The site on hydroxymethylbilane synthase poses a mixed chemical problem: a binder has to cover exposed hydrophobic side chains on strands and loops while accommodating charged groups and backbone carbonyls around them. The binder here is a nanobody, and the plant target may be just one domain of the enzyme. All structures and outcomes are computed predictions of interface quality, with no experiment behind them.

Target sequence: MNYGKLPSFINHEETRLAIACERAFLEKLNGSCRTPIAGYACKDKDGNCMFKGLVASPDGTRVLETSRKGSYDFEDMVSMGRDAGEKLLSRAGPGFFDS

Starting nanobody: QVQLQESGGGLVQPGGSLRLSCAASGSDDIILLMGWYRQVPGKERELVATITLYGLPNFADSARGRFTISRGNAKNTVYLQMNNLKPEDTAVYYCWSLSLLKTSRGTWGQGTQVTVSS

Computed backbone of the complex, before any changes:
Amino acid sequence: MNYGKLPSFINHEETRLAIACERAFLEKLNGSCRTPIAGYACKDKDGNCMFKGLVASPDGTRVLETSRKGSYDFEDMVSMGRDAGEKLLSRAGPGFFDS
Amino acid sequence: QVQLQESGGGLVQPGGSLRLSCAASGSDDIILLMGWYRQVPGKERELVATITLYGLPNFADSARGRFTISRGNAKNTVYLQMNNLKPEDTAVYYCWSLSLLKTSRGTWGQGTQVTVSS
């Protein structure tokens, strides 16, 4: 995947799965904060899913991130998104969302 | 290094509208998240709205229903449409972004003043 190039939406199914992964990540974090949250899922050259999830502190100055790799299919990608969200929640600790 | 440039701020009467724009340059990196913070003097910056690469918006309660956010086709720009502006919306508005490859902290614009006054 070319990191310097925007994702193509020509492949509708590929995009639908990427969004499902991102939504799973966001839903895991949604109840915990009103802070910037983003996920990015893409297909690598071997056909696997690479996912990066990010959450920023409320003032936008600190960022936590985590990455996952797995199969490019619905079940694995939703699980990956949820797992990434849970990981960032545990790493954030009590003070991260108060700043 | 991503550089962010805001425009569109100004003076408006209560009930008026403004559209803020922010353009990103200086990097080939994918910008995963773009958005807006605002700051009133003597107070901390507060989130107004963000939008993901796939167009999923998020709004602070103060902005929800009155503001909309969008990204340009090339995904290097973000727009904040502010409607029904109130005096309490007066602040410096800062563009903010997170890039795929440099995620340890966000990138900030220099800010644009929005003043809502009679």
């Amino acid at each position: 995947m070319n990191y310097g190039k925007l994702p193509s939406f020509i492949n509708h199914e590929e995009t639908r799965l990427a969004i499902a992964c991102e939504r799973a990540f966001l839903e895991k974090l949604n109840g915990s904060c009103r802070t910037p949250i983003a996920g990015y899922a893409c297909k690598d050259k071997d056909g696997n899913c690479m996912f990066k999830g990010l959450v920023a502190s409320p003032d936008g100055t600190r960022v936590l991130e985590t990455s996952r790799k797995g199969s490019y299919d619905f079940e694995d990608m939703v699980s990956m998104g949820r797992d990434a969200g849970e990981k960032l929640l545990s790493r954030a600790g009590p003070g991260f969302f108060d700043s | 290094q991503v550089q962010l440039q805001e425009s569109g701020g100004g003076l408006v009467q209560p009930g008026g509208s403004l559209r803020l724009s922010c353009a990103a340059s200086g990097s080939d990196d994918i910008i995963l998240l773009m958005g807006w913070y605002r700051q009133v003097p003597g107070k901390e910056r507060e989130l107004v709205a963000t939008i993901t690469l796939y167009g999923l918006p998020n709004f602070a309660d103060s902005a929800r229903g009155r503001f909309t956010i969008s990204r340009g086709n090339a995904k290097n720009t973000v727009y904040l449409q502010m409607n029904n502006l109130k005096p309490e919306d007066t602040a410096v508005y800062y563009c903010w972004s997170l890039s795929l490859l440099k995620t340890s902290r966000g990138t900030w614009g220099q800010g644009t003043q929005v003043t809502v006054s009679s």

Numbering runs sequentially along each chain rather than following an antibody scheme. Substitutions are always in the binder, and target residues are marked as such. Each step is compared with the parent, meaning the best design so far.

At the start, CDR1 lies against target Y3, Y40 and P36 to A38, while CDR2 meets the helix carrying target I19 and E22. CDR3 reaches across target K52, L54 and V63. Framework Y37 and CDR3 W96 hydrogen-bond to the backbone of the target loop around G60.

## Step 1: D29→Y and I30→W

In CDR1, D29 has no lasting contact with the target, and I30 rests against target Y3.

The double substitution is expected to be a weaker binder and is dropped. Y29 reaches target G4, while W30 meets target L6, P7, F9 and Y40 and hydrogen-bonds to Y40. The added contacts do not explain the decline, and the two substitutions cannot be judged separately.

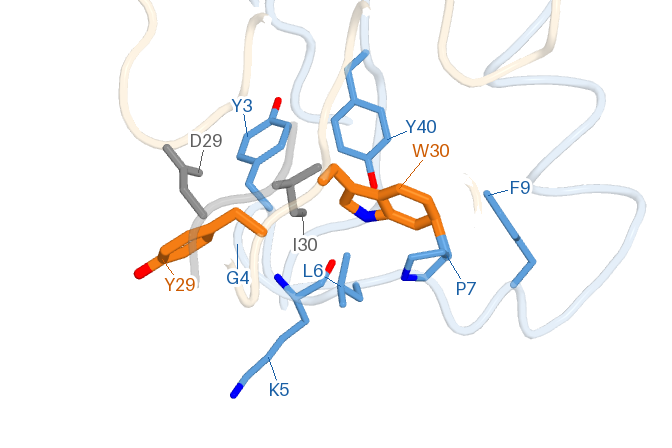
D29→Y and I30→W near target Y3, G4, L6, P7, F9 and Y40, with old side chains gray, new ones orange and target residues blue. Each close-up shows one of several predicted models, with close polar atoms joined by dashes; the description keeps to bonds found in a majority of the models.

## Step 2: L33→F and L56→W

L33 in CDR1 sits on target P36, I37 and A38. L56 in CDR2 lies along helix residues E22, R23 and L26 of the target.

By the score this pair is inferior, so the parent stays. F33 keeps the same partners, but W56 loses target E22. Framework L47 also leaves target T35 and P36, and Y37 loses its hydrogen bond to target G60. One or both larger rings may push the framework away from its seat.

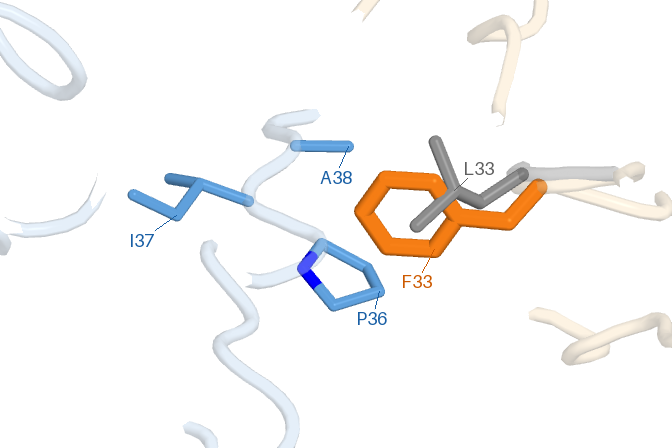
L33→F beside target P36, I37 and A38.

## Step 3: L33→N

This time L33 changes alone, putting an amide of similar size where leucine touches target P36, I37 and A38.

The variant is expected to be a far weaker binder and is discarded. No reliable bound arrangement emerges, so there are no contacts to read. Plausibly, burying an amide against this mostly nonpolar patch costs hydration without offering enough in return.

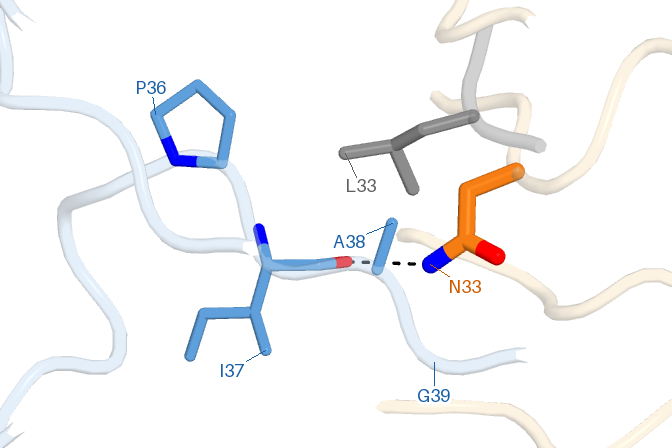
L33→N with target P36, I37, A38 and G39.

## Step 4: L33→W

Tryptophan keeps position 33 hydrophobic but brings much more bulk to the leucine's spot on target P36 to A38.

The result is far inferior by the score, and leucine stays. The model again cannot place the binder with confidence. The likely problem is that the indole is too large for the available space.

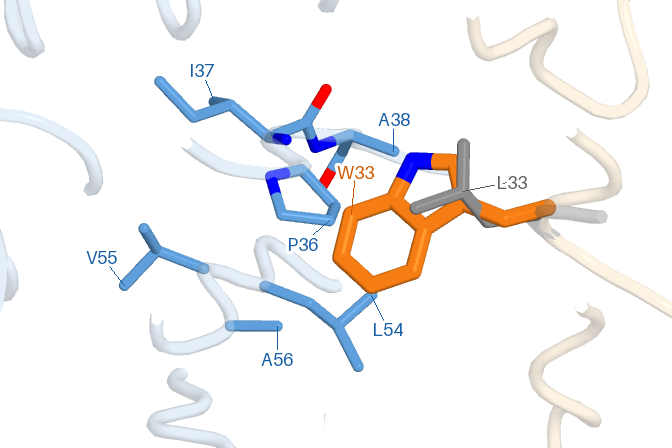
L33→W among target P36, I37, A38, L54, V55 and A56.

## Step 5: L33→S

Serine offers a small, polar replacement for the leucine covering target P36, I37 and A38.

This design is predicted to be a weaker binder and is not kept, though the drop is smaller than with asparagine or tryptophan. S33 only grazes target I37 and A38, and the binder's L32 picks up A38. Serine probably fits but leaves the patch underfilled. Together, these variants suggest that position 33 needs both leucine's size and its nonpolar character.

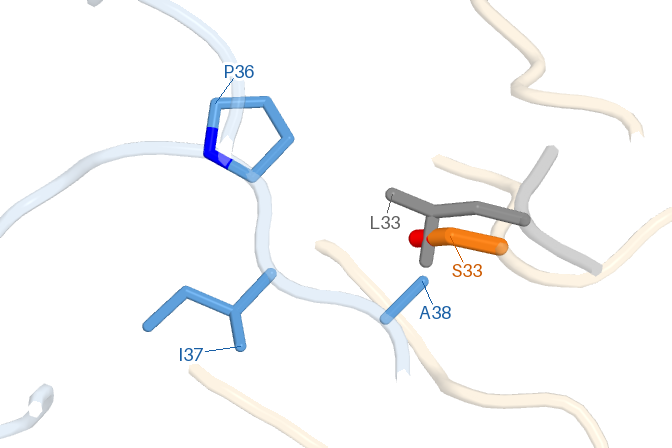
L33→S next to target P36, I37 and A38.

## Step 6: S104→T

S104 in CDR3 makes only glancing contact with target V63, and threonine adds a methyl group.

The score is essentially unchanged, so the parent remains. T104 brushes target T61, R62 and V63 without settling on any of them. The extra methyl probably buries too little surface to matter.

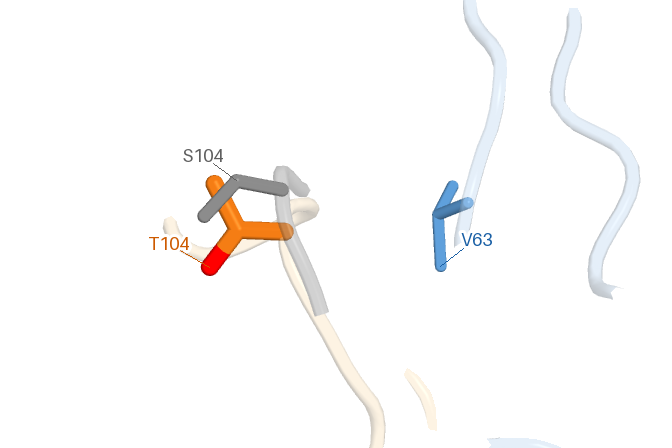
S104→T near target V63.

## Step 7: L101→W

L101, also in CDR3, just skims target Y3.

Tryptophan comes out level with the parent and is not adopted. W101 only brushes target K52. Elsewhere the binder's L32 gains target L54, while L47 loses target T35. Position 101 seems too peripheral for a large hydrophobic ring to help.

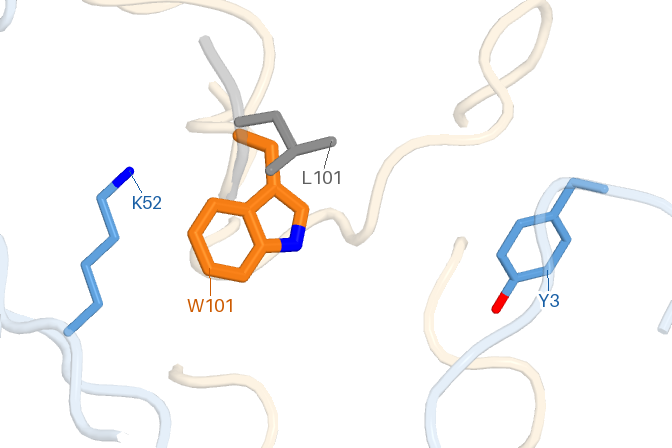
L101→W with target Y3 and K52.

## Step 8: Y54→F and R105→Y

Y54 in CDR2 lies against target A18, I19 and E22 and hydrogen-bonds to the backbone of target A41. R105 in CDR3 has faint contact with target T61 and V63.

Predicted binding is about the same, and neither substitution is retained. F54 keeps target I19 and E22 but loses A18 and the hydrogen bond, while Y105 stays as loosely engaged as the arginine. Unless the two effects cancel, the tyrosine hydroxyl contributes little here.

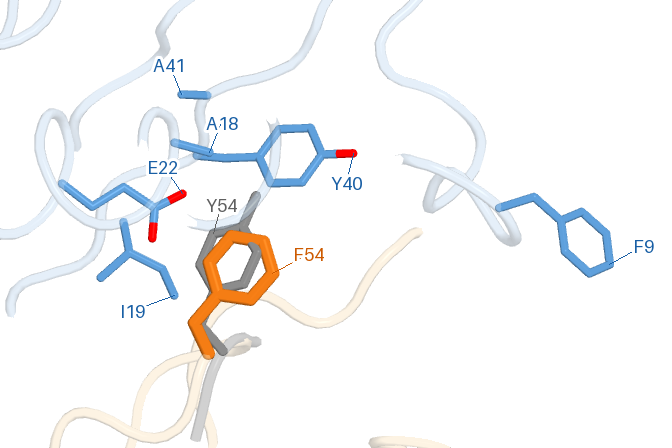
Y54→F beside target A18, I19, E22 and A41.

## Step 9: G106→P

G106 in CDR3 has no side chain and only just reaches target G60.

The proline variant is expected to be a stronger binder and becomes the parent. P106 makes a real contact with target V63. Its ring probably helps by covering nonpolar surface that glycine leaves open, and it may also stiffen the loop.

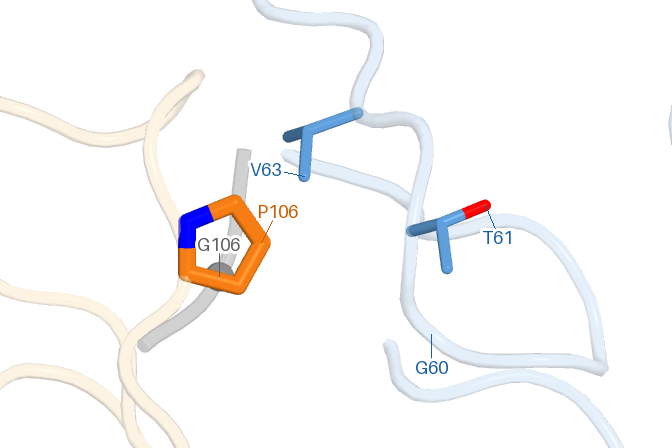
G106→P near target G60, T61 and V63.

## Step 10: Y54→R and L101→E

In the new parent, Y54 touches target I19 and E22, and L101 still only skims target Y3.

This pair is superior by the score, and both substitutions carry forward. R54 keeps target I19 and E22, forms a salt bridge with E22 and hydrogen-bonds to the backbone of target A41. E101 merely grazes target K52.

Arginine suits this spot chemically, since its aliphatic stem can lie against the helix while its charged tip serves a carboxylate and a backbone carbonyl. That makes it the likelier contributor, although this step does not separate it from E101.

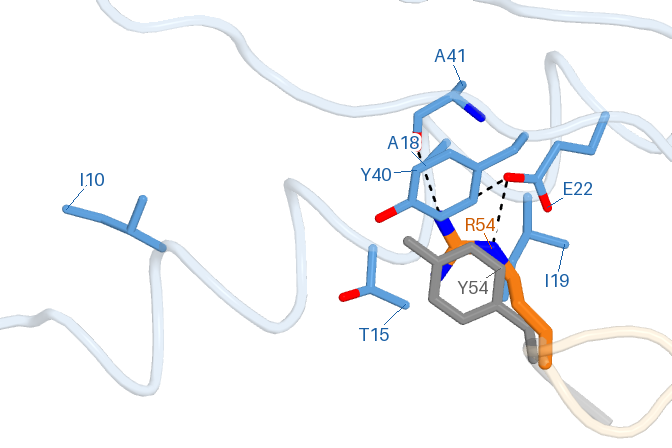
Y54→R among target A18, I19, E22 and A41.

## Step 11: R54→Y and P106→G

Two positions return to their starting residues. R54 holds the salt bridge to target E22 and the hydrogen bond to target A41, while P106 rests on target V63.

The reversion is expected to be a weaker binder, so R54 and P106 stay. Y54 spreads over target F9, A18, I19 and E22 but makes neither polar interaction, and G106 hardly reaches target G60 and V63. Either loss could account for the decline. E101 is still present, so it does not sustain the gains by itself.

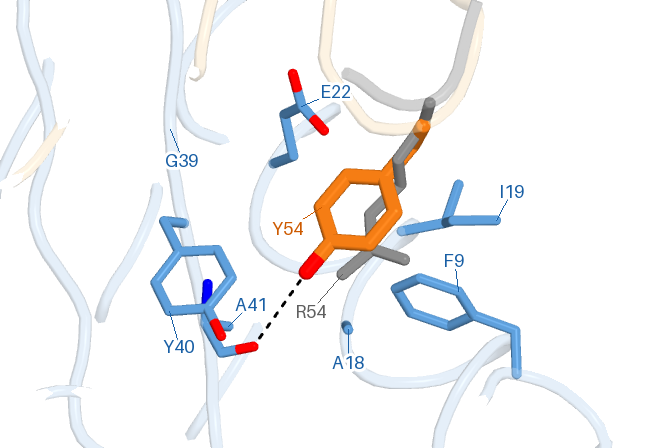
R54→Y with target F9, A18, I19, E22 and A41.

## Step 12: T103→S and P106→I

Both substitutions are in CDR3. In this parent T103 has only marginal contact with target E65, and P106 sits against target V63.

By the score the result is superior, and it takes over as the parent. I106 covers target T61 as well as V63, whereas S103 has no persistent contact. Nearby, the binder's L98 gives up target V63, and L32 leaves target A38 and L54. The branched isoleucine plausibly covers this edge better than proline, which would make nonpolar surface more important here than rigidity.

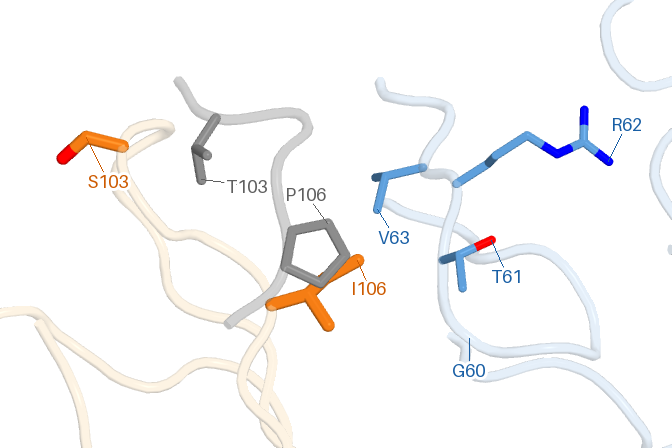
P106→I and T103→S, shown with target G60, T61, R62 and V63.

## Step 13: L98→N and R105→G

L98 in CDR3 rests on target L54. R105 now forms a salt bridge with target E65, though it also sits near the like charge of target K52.

The pair is predicted to be a weaker binder and is set aside. N98 touches target L54 and V63, while G105 loses contact altogether. An amide against two aliphatic side chains is probably a poor trade for leucine, and the salt bridge is gone too. The blame cannot be divided between them.

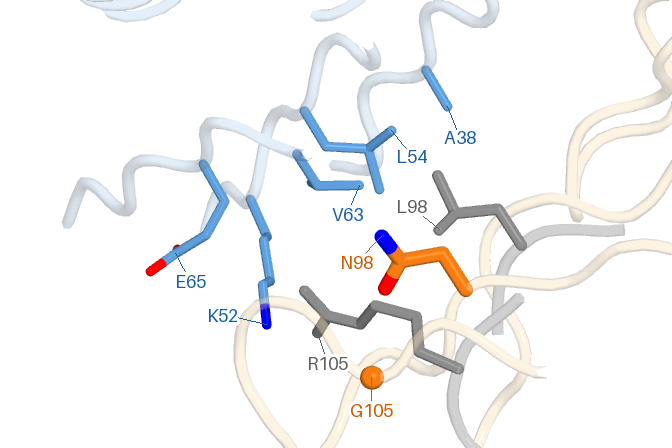
L98→N and R105→G near target K52, L54, V63 and E65.

## Step 14: R54→Y and K102→N

R54 lies on target A18, I19 and E22, with its salt bridge and backbone hydrogen bond intact. K102 in CDR3 has no stable partner on the target.

This variant is inferior by the score, leaving the parent in place. Y54 touches target T15 and I19 and makes neither polar interaction, while N102 just brushes target E65. The binder's N58 also loses its hydrogen bond to target N30. As in step 11, losing the arginine accompanies a decline, which supports its role without isolating it.

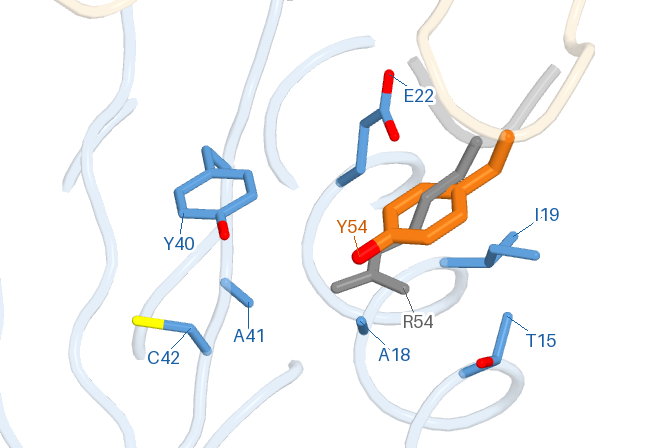
R54→Y beside target T15, A18, I19, E22 and A41.

## Step 15: F59→Y

F59 in CDR2 is at the fringe of the interface, in faint contact with target C33.

The added hydroxyl makes no appreciable difference to the score, and phenylalanine stays. Y59 has the same marginal contact, so the hydroxyl apparently finds no useful partner on the target.

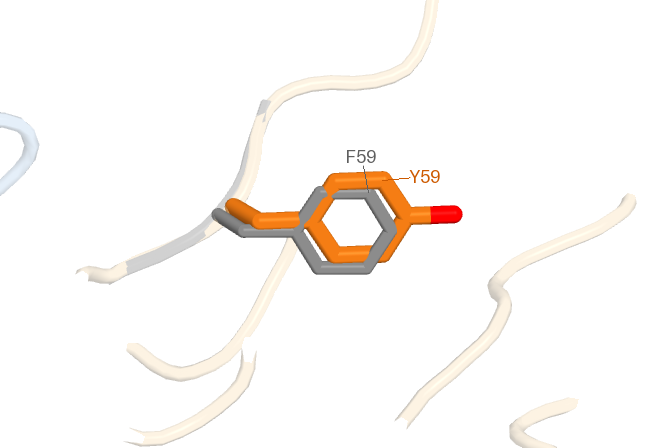
F59→Y, with no target residue close enough to be drawn.

## Step 16: L53→P

L53 in CDR2 leans against the ring of target Y40.

With proline, the design is expected to be a weaker binder, and it is not kept. P53 no longer holds any contact with the target. A new salt bridge between the binder's K102 and target E65 does not make up the difference. Proline probably cannot reach the ring, and its restricted backbone may also disturb the loop that presents R54.

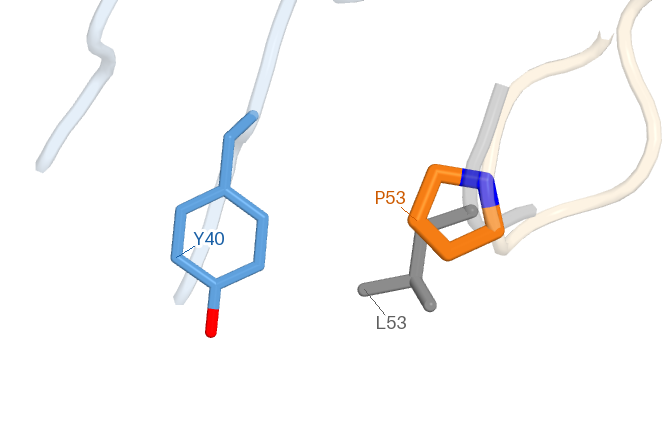
L53→P near target Y40.

## Step 17: N58→D and R105→S

N58 in CDR2 touches target L26 and hydrogen-bonds to target N30. R105 pairs with target E65, close to target K52.

The score places this design below the parent, so both substitutions are dropped. Neither D58 nor S105 keeps a steady contact, and the framework loses some hold on target R34 and P36. Aspartate lacks the amide donor and puts a charge beside a leucine, while serine cannot make the salt bridge. Either could matter, though replacing R105 shows no net cost in step 8, where it has no salt bridge to lose.

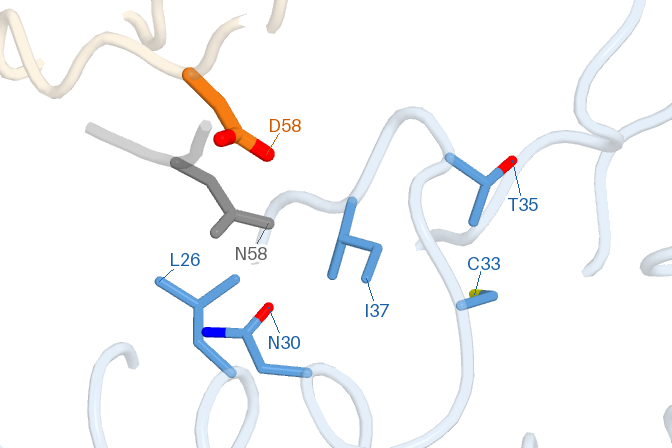
N58→D with target L26, N30, C33, T35 and I37.

## Step 18: S103→T

S103 has no sustained contact with the target, and this substitution restores the starting threonine.

The two designs are about equal by the score, so serine stays. T103 makes no steady contact either. Since the choice at position 103 hardly matters in this background, the gain in step 12 most likely belongs to I106.

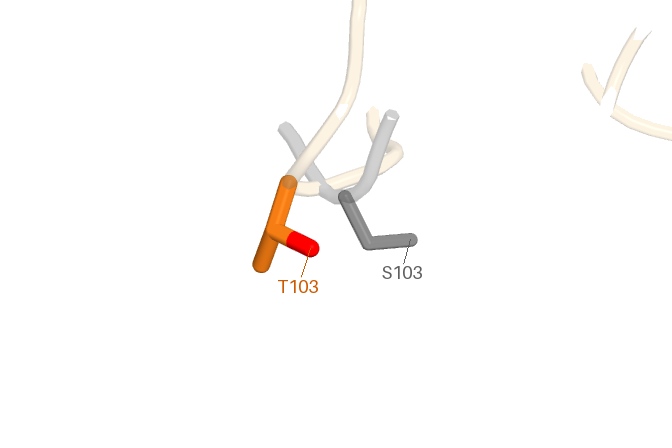
S103→T, with no target residue near enough to show.

## What the predictions favor

The best design overall comes from step 12 and carries Y54→R, L101→E, T103→S and G106→I relative to the start. It is expected to be a far stronger binder than the starting nanobody, and its interface is modelled with confidence.

Final nanobody: QVQLQESGGGLVQPGGSLRLSCAASGSDDIILLMGWYRQVPGKERELVATITLRGLPNFADSARGRFTISRGNAKNTVYLQMNNLKPEDTAVYYCWSLSLEKSSRITWGQGTQVTVSS

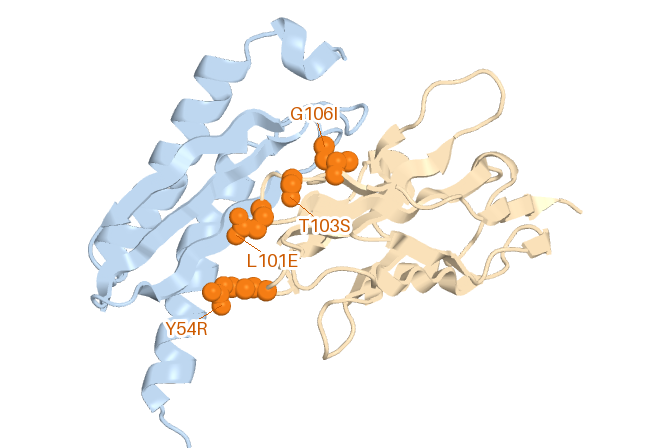
The final complex, with the target pale blue, the binder pale orange and side chains that differ from the start as orange spheres.

The predictions favor well-fitted aliphatic side chains on this target's nonpolar patches. The binder's L33 on target P36 to A38 is the clearest case, followed by L53 on target Y40 and I106 on target T61 and V63. L98 on target L54 probably belongs with them. The binder's Y37, L47, T50, W96 and W108 line the target loops around P36 and G60, but none is varied, so their importance is inferred from contacts alone.

Polar residues appear most useful where they have a definite partner. Arginine at binder position 54 serves both target E22 and the A41 backbone. The binder's N58 with target N30, and R105 with target E65, look worth keeping, although the evidence for all three comes from paired substitutions. Binder positions 59, 101, 103 and 104 tolerate the changes tried and offer little evident gain.

The things to avoid are polar or oversized residues at binder position 33, proline at 53 and glycine at 106. Added aromatic bulk brings no predicted benefit in any variant tried, even when it touches more of the target.